# Nanobody design against a DUF7344 domain-containing protein

The target was a DUF7344 domain-containing protein from Haloferacales.

Target sequence: MEQQTNSVTTSTALELLKNPCRKALLQQLILVEQQPVHLDHLIGLLPDGNSPEAQAQLKTELHHIHLPKLADADVIAYNQTDETISYRSTRKIEKLIDFIDTSL

Starting nanobody, numbered sequentially along the chain: QVQLQESGGGLVQAGGSLRLSCATSTHTLSSALFAWFRQAPGKEREFVAVLGWSGGWTDYANSVKNRFTISRDNAKNTVYLQMNSLKPEDTAVYYCAAYSISLVGGYTEISDNWGQGTQVTVSS

In silico complex, binder last:
């Protein structure tokens, strides 16, 4: 059965995963069974931010930088009004994350 | 930092074959991805092939599948691109790249290094 697969280039996939925050976000999105998922829920799953201030800064960076980059590459669908995210199943991203994690 | 030197480019007739080499400055490649990219005049650089060192992972652009093969010689610290059934549209400067993966403070880091390129010209 063919999943909805994104034709993301390997170059784009590597660029997206070079940022630890984007990698962690994608890892959580791949595991979350119910989507769309609210941004605040995802922030709660990411490596901390031991403070509300750190979490607020992370949210700002996700909103302005990381989520737009992921959406532009068609790896996620980001609804800014609802602050919800849906992962677009991307085999190349998943395989690359697995390779990165098993290489360390 | 990994230093990369491409070689093996040249002029070849359509239907011919050529093997590009990418010599690396270090043999510590267990946590690296190696890739070939190419850039034709007036076009953006595009992905060609990638080889994951430890996992045997490979991937290819659709335009080169079944014609190009990426490989590695451990003894020589060299990555190769075997190009068969060459077409004029394969004409480009070919670059190799290394993506080094490390763990810093509990987080993965990926850094990339690029060679200077080697010209491949396929005449009709």
């Amino acid at each position: 059965m063919e999943q909805q697969t994104n034709s993301v280039t390997t170059s784009t996939a590597l660029e997206l995963l070079k940022n630890p925050c984007r990698k962690a976000l994608l890892q959580q999105l791949i595991l979350v069974e119910q989507q769309p998922v609210h941004l605040d829920h995802l922030i709660g799953l990411l490596p901390d931010g031991n403070s509300p201030e750190a979490q607020a800064q992370l949210k700002t960076e996700l909103h302005h930088i990381h989520l737009p980059k992921l959406a532009d590459a068609d790896v996620i669908a980001y609804n800014q009004t609802d602050e919800t995210i849906s992962y677009r199943s991307t085999r190349k991203i998943e395989k690359l994350i697995d390779f990165i994690d098993t290489s360390l | 930092q990994v230093q990369l030197q491409e070689s093996g480019g040249g002029l070849v007739q359509a239907g011919g074959s050529l093997r590009l080499s990418c010599a690396t400055s270090t043999h510590t490649l267990s946590s690296a991805l190696f890739a070939w990219f190419r850039q034709a005049p007036g076009k953006e650089r595009e992905f060609v092939a990638v080889l994951g060192w430890s996992g045997g992972w490979t991937d290819y652009a659709n335009s080169v599948k079944n014609r190009f093969t990426i490989s590695r010689d451990n003894a020589k610290n060299t990555v190769y691109l075997q190009m068969n059934s060459l077409k004029p549209e394969d004409t480009a400067v070919y670059y190799c790249a290394a993506y080094s993966i490390s763990l810093v403070g509990g987080y993965t880091e990926i850094s990339d290094n690029w060679g200077q390129g080697t010209q491949v010209t396929v005449s009709s």

The structures and binding effects described here, however plausible, were all computed rather than measured.

## CDR3 and its neighbouring contacts

The first design changed the nanobody's leucine 33 to glutamate, leucine 103 to phenylalanine and threonine 108 to methionine. On the target, these residues had touched Phe99, Leu104, and both Lys23 and Leu104, respectively. Predicted binding was greatly reduced, and no reliable complex emerged. A charge beside the target's Phe99 may have been costly, but the three mutations could not be separated.

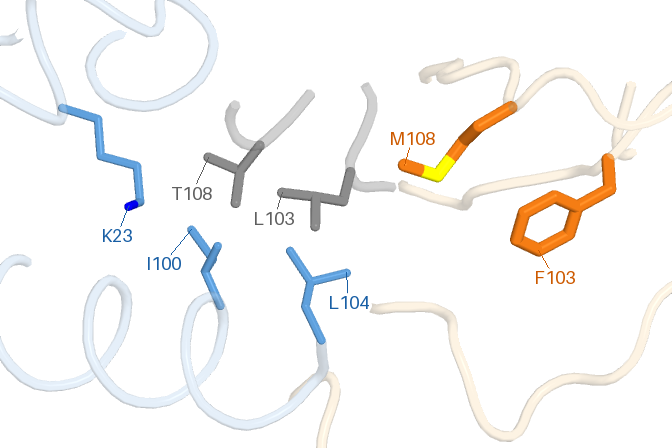
Threonine 108 to methionine and leucine 103 to phenylalanine are overlaid on the parent's pose, with old side chains gray, new ones orange, and target Lys23, Ile100 and Leu104 blue. In every panel, a dashed line is a polar contact in that particular model; only those that persist from model to model count as bonds in the text.

Isoleucine 110 to threonine altered a CDR3 residue that lay against target Lys18 and Ile100. This design scored far below the parent. It had no dependable pose, though a smaller, more polar side chain might have given up the hydrophobic contact with Ile100.

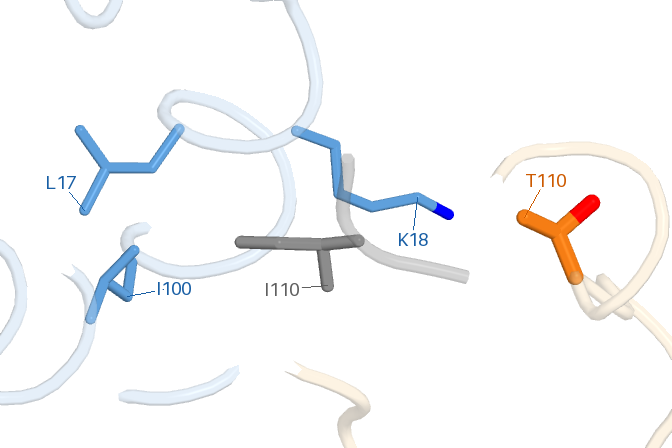
Isoleucine 110 to threonine is overlaid on the parent's pose near target Leu17, Lys18 and Ile100.

Tyrosine 99 to valine replaced the CDR3 ring resting on target Leu14. The result was a much poorer predicted binder that could not be placed with confidence. Valine was probably too short to cover that leucine.

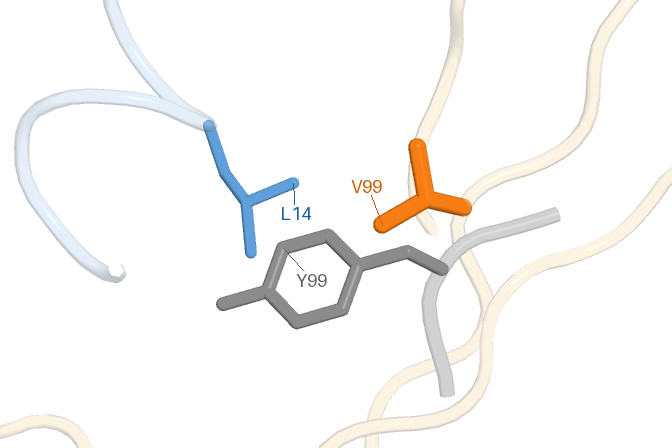
Tyrosine 99 to valine is shown beside target Leu14.

Aspartate 59 to asparagine and aspartate 112 to lysine changed the nanobody's salt-bridge partners for target Lys92 and Lys18, respectively. Together they were predicted to impair binding severely, and the pose became uncertain. Neutralising one charge and reversing the other plausibly spoiled the match to these lysines, although neither mutation was tested alone.

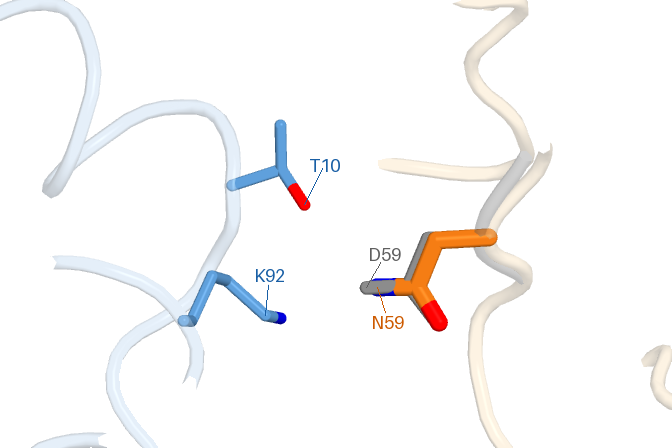
Aspartate 59 to asparagine is overlaid on the parent's pose near target Thr10 and Lys92.

## The target's C-terminal end and the Pro20 patch

Isoleucine 101 to tryptophan enlarged a CDR3 side chain that contacted target Phe99, Ile100 and Leu104. Predicted binding improved, and this design became the parent. Trp101 kept those contacts and formed hydrogen bonds to the target's Ser103 and the backbone of its Ile100. The broad indole ring, with its NH donor, seemed to suit this largely hydrophobic helix end. Elsewhere, nanobody Trp57 reached target Phe99, while nanobody Ile110 lost touch with target Ile100.

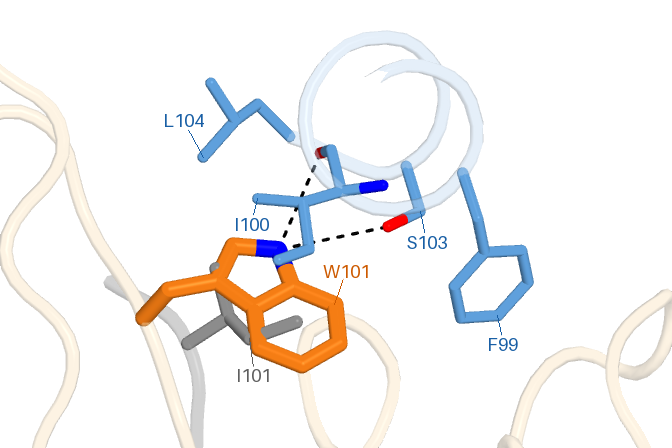
Isoleucine 101 to tryptophan is shown with target Phe99, Ile100, Ser103 and Leu104.

The next design combined tryptophan 53 to aspartate, serine 102 to valine and tyrosine 107 to tryptophan. In the parent, Trp53 had no consistent partner, Ser102 grazed target Leu104, and Tyr107 lay on target Pro20, Ala24, Pro47 and Asp48, hydrogen bonding to the last. The design scored above the parent, and all three mutations were carried forward.

Trp107 covered target Pro20, Cys21, Ala24, Pro47 and Leu58, whereas Asp53 and Val102 only brushed target Phe99 and Leu104, respectively. Wider hydrophobic coverage at 107 was a plausible explanation, but no design isolated it. Nanobody Tyr99 also gained contact with target Lys18, while nanobody Phe37 and Trp57 lost target Ser11 and Phe99, respectively.

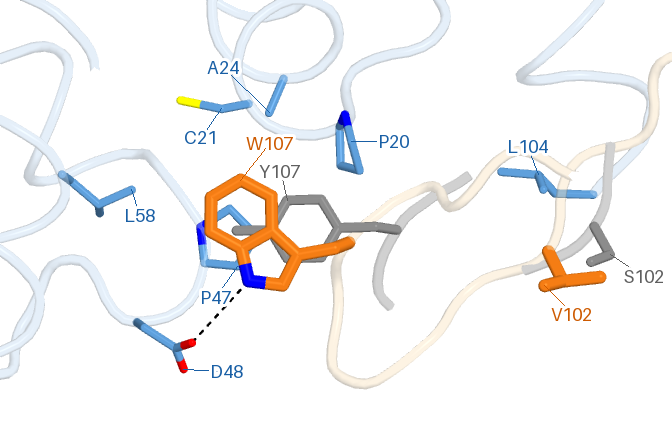
Tyrosine 107 to tryptophan and serine 102 to valine are shown with target Pro20, Cys21, Ala24, Pro47, Asp48, Leu58 and Leu104.

Tryptophan 101 to valine came with two reversions, aspartate 53 to tryptophan and tryptophan 107 to tyrosine. The parent's Trp101 now sat on target Phe99 and Ile100, Asp53 skimmed that same phenylalanine, and Trp107 spanned the Pro20 patch. Predicted binding fell sharply. Trp53 reached target Phe99 and Thr102, and Val101 added target Ser103 and Leu104, but Tyr107 kept only target Pro47. The added contacts apparently could not make up for the two large CDR3 rings.

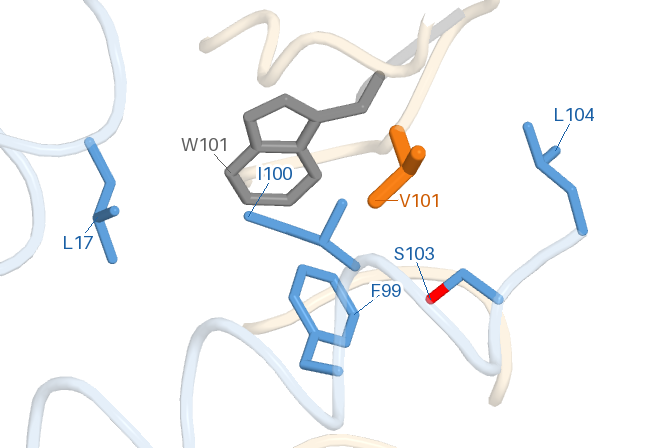
Tryptophan 101 to valine is shown with target Leu17, Phe99, Ile100, Ser103 and Leu104.

Tryptophan 101 to glutamate was paired with threonine 108 to aspartate. The tryptophan had covered target Phe99 and Ile100, and the threonine had touched target Leu104 and hydrogen bonded to target Lys23. This was a far poorer predicted binder, with no trustworthy pose. Despite the nearby lysine, stripping water from carboxylates against these nonpolar residues was probably unfavorable.

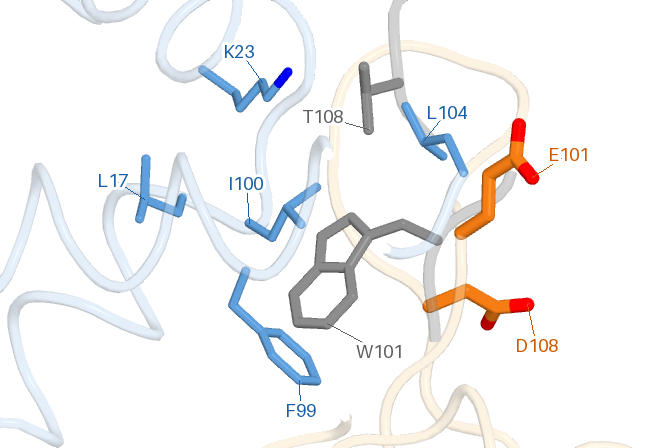
Tryptophan 101 to glutamate and threonine 108 to aspartate are overlaid on the parent's pose near target Lys23, Phe99, Ile100 and Leu104.

In CDR1, serine 31 to asparagine and leucine 33 to phenylalanine changed residues touching target Ser103 and Phe99, respectively. The design scored below the parent. Asn31 kept its partner, and Phe33 spread across target Leu14, Leu96, Phe99 and Ile100, so the contacts did not explain the decline.

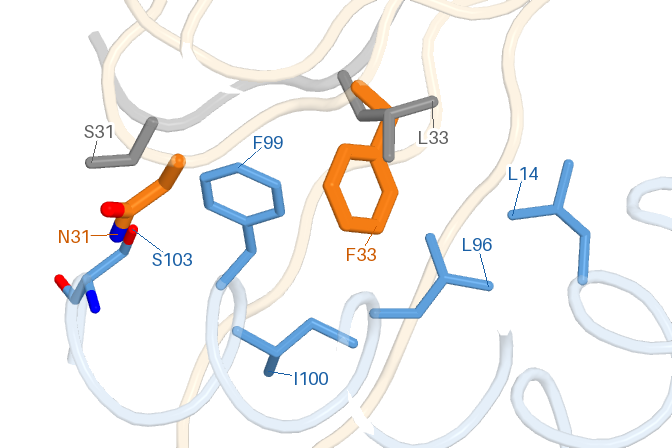
Leucine 33 to phenylalanine and serine 31 to asparagine are shown with target Leu14, Leu96, Phe99, Ile100 and Ser103.

Tryptophan 101 to tyrosine put a different aromatic ring at the position covering target Phe99 and Ile100. Predicted binding was reduced. Tyr101 retained only the isoleucine contact, suggesting that the indole's shape mattered beyond simply being aromatic.

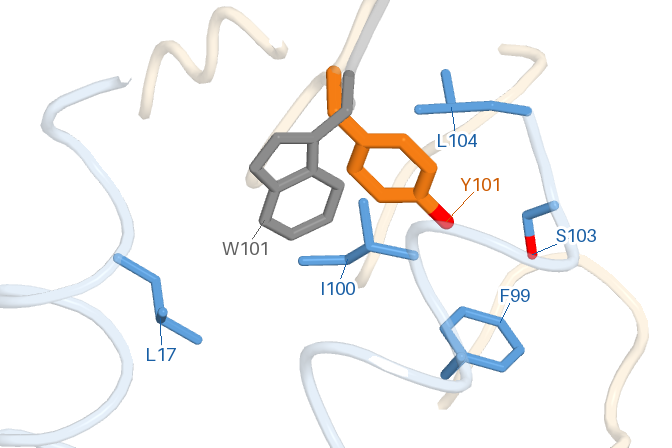
Tryptophan 101 to tyrosine is shown with target Leu17, Phe99, Ile100, Ser103 and Leu104.

## The helical face around target Leu14 and Phe99

Alanine 32 to methionine, glycine 52 to isoleucine and tyrosine 99 to aspartate were made together. The first two residues had been at the fringe of target Phe99, while the tyrosine lay against target Leu14 and Lys18. The combination was predicted to impair binding greatly and gave no convincing complex. Trading a ring for a charge beside Leu14 was one possible cause.

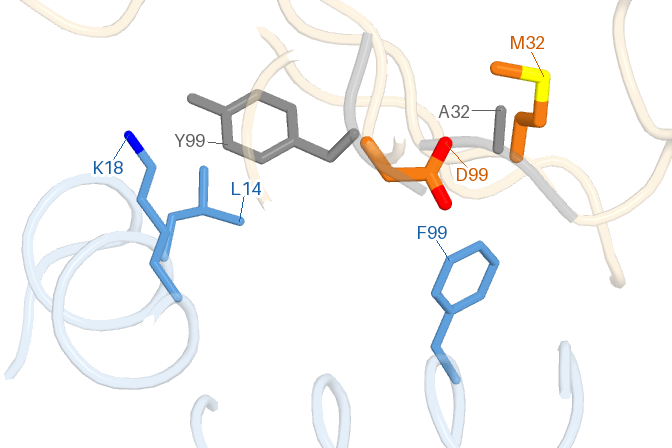
Tyrosine 99 to aspartate and alanine 32 to methionine are overlaid on the parent's pose near target Leu14, Lys18 and Phe99.

Tyrosine 99 to serine changed only that contact with target Leu14 and Lys18. It scored far below the parent, and its placement was unreliable. As with valine, the likely problem was that a short side chain could not supply the ring's packing surface.

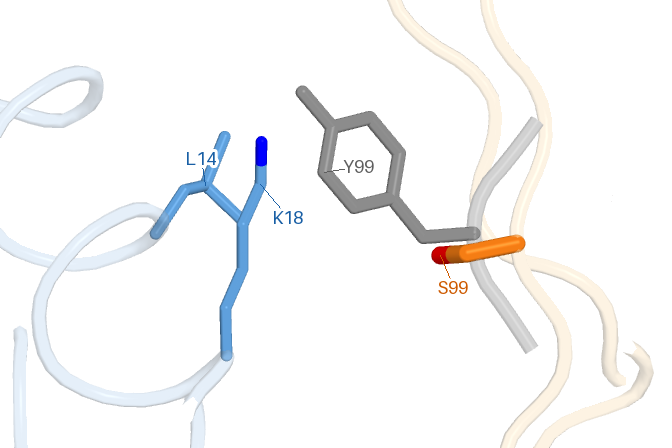
Tyrosine 99 to serine is overlaid on the parent's pose near target Leu14 and Lys18.

Another design carried valine 50 to arginine, aspartate 59 to asparagine and tyrosine 99 to tryptophan. The parent's Val50 grazed target Thr10, its Asp59 hydrogen bonded to that threonine and paired with target Lys92, and its Tyr99 covered target Leu14 and Lys18. Predicted binding was much reduced, with no well-defined pose. The lost salt bridge, the added positive charge or crowding by the larger ring could each have contributed.

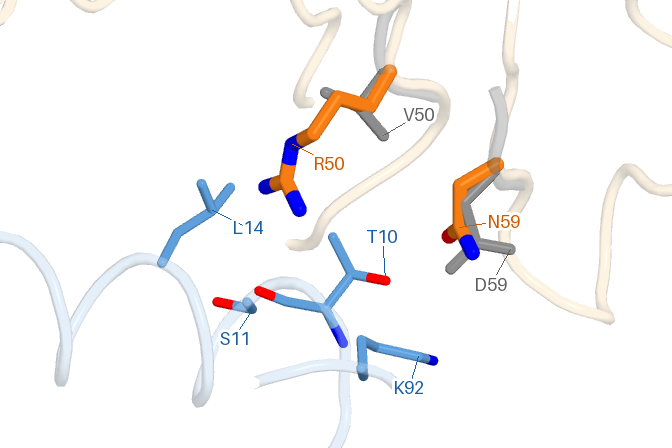
Aspartate 59 to asparagine and valine 50 to arginine are overlaid on the parent's pose near target Thr10, Ser11, Leu14 and Lys92.

Glycine 52 to alanine, tyrosine 99 to asparagine and threonine 108 to isoleucine followed. On the target, the glycine had skimmed Phe99, the tyrosine had met Leu14 and Lys18, and the threonine had contacted Lys23 and Leu104. The design was a much poorer predicted binder and lacked a credible pose. Removing the tyrosine may have been enough, though isoleucine also lacked the hydroxyl to hydrogen bond with target Lys23.

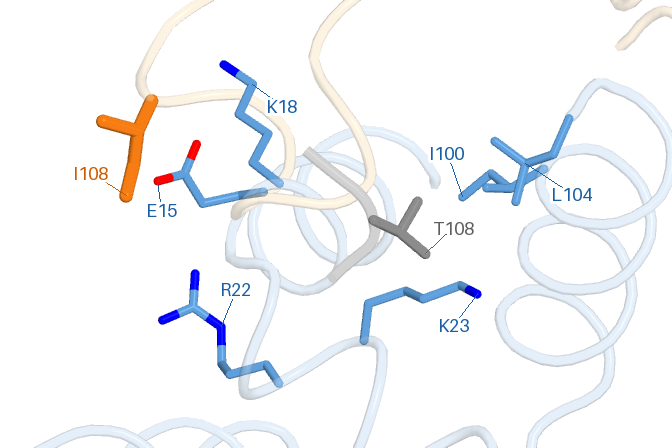
Threonine 108 to isoleucine is overlaid on the parent's pose near target Lys18, Lys23, Ile100 and Leu104.

Leucine 33 to proline altered the CDR1 residue leaning on target Phe99. Predicted binding dropped steeply, and no bound arrangement was modelled with confidence. Proline restricts the backbone and has no amide hydrogen, so it may have distorted the loop as well as shortening the side chain.

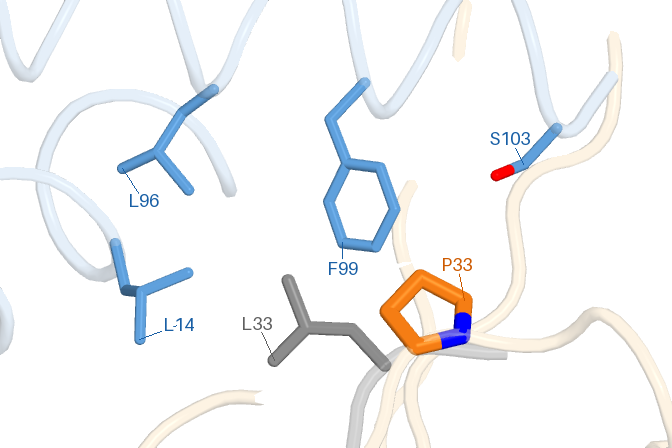
Leucine 33 to proline is shown with target Leu14, Leu96, Phe99 and Ser103.

Glycine 52 to phenylalanine was combined with isoleucine 110 to threonine. The glycine had made marginal contact with target Phe99, and the isoleucine now rested only on target Lys18. The design was a better predicted binder, and both mutations were kept.

Phe52 lay against target Leu96 and Phe99, while Thr110 held on to target Lys18 and hydrogen bonded to its backbone. Nanobody Leu33 and Val50 gained packing on target Leu14 and Thr10, respectively, while nanobody Trp57 left target Leu96 and nanobody Tyr99 left target Lys18. Thr110 alone had fared very badly in the starting design. Perhaps Phe52 compensated, or Trp101 had made the isoleucine dispensable by covering target Ile100, but these designs could not distinguish the two explanations.

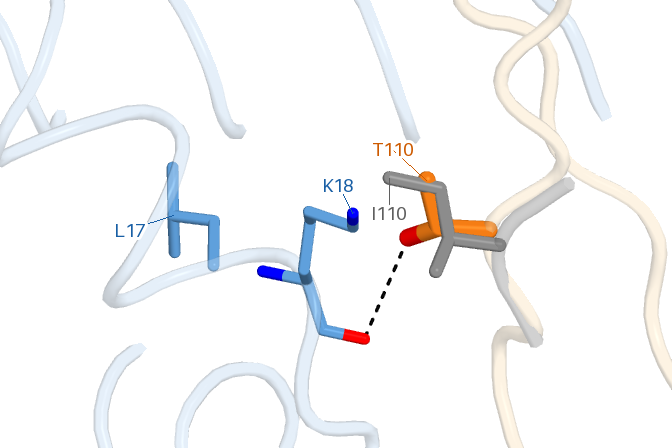
Isoleucine 110 to threonine is shown with target Leu17 and Lys18.

## The whole interface

That last design was the best overall and scored far above the start. It carried Phe52, Asp53, Trp101, Val102, Trp107 and Thr110, and its interface was predicted with confidence.

Final nanobody: QVQLQESGGGLVQAGGSLRLSCATSTHTLSSALFAWFRQAPGKEREFVAVLFDSGGWTDYANSVKNRFTISRDNAKNTVYLQMNSLKPEDTAVYYCAAYSWVLVGGWTETSDNWGQGTQVTVSS

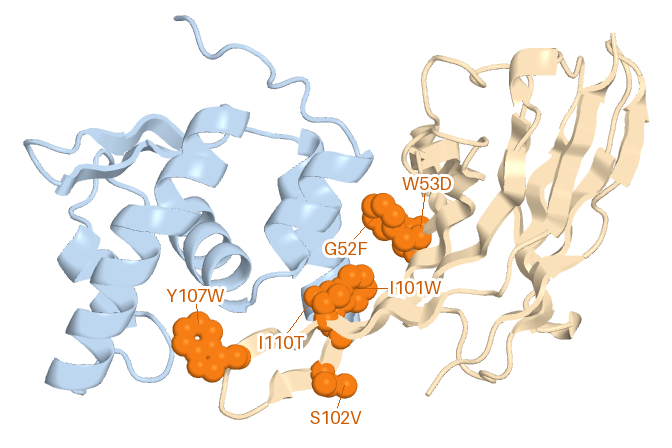
The final complex is shown with the target pale blue, the nanobody pale orange, and side chains that differ from the start as orange spheres.

The predictions favored aromatic side chains on the target's hydrophobic patches. The clearest evidence was for nanobody Trp101 on target Phe99 and Ile100, and nanobody Tyr99 on target Leu14. The nanobody's Trp107 on the Pro20 patch and Phe52 on target Leu96 and Phe99 fitted the same pattern, though both arrived with other mutations.

Around these rings, the favored design met the target's lysines with acidic or small polar residues: Asp59 for Lys92, Asp112 and Thr110 for Lys18, and Thr108 for Lys23. The predictions also favored keeping the nanobody's Leu33. They argued against short side chains at its position 99, tyrosine at 101 and proline at 33, and against combinations that broke the salt bridges or put carboxylates at 33, 99 or 101.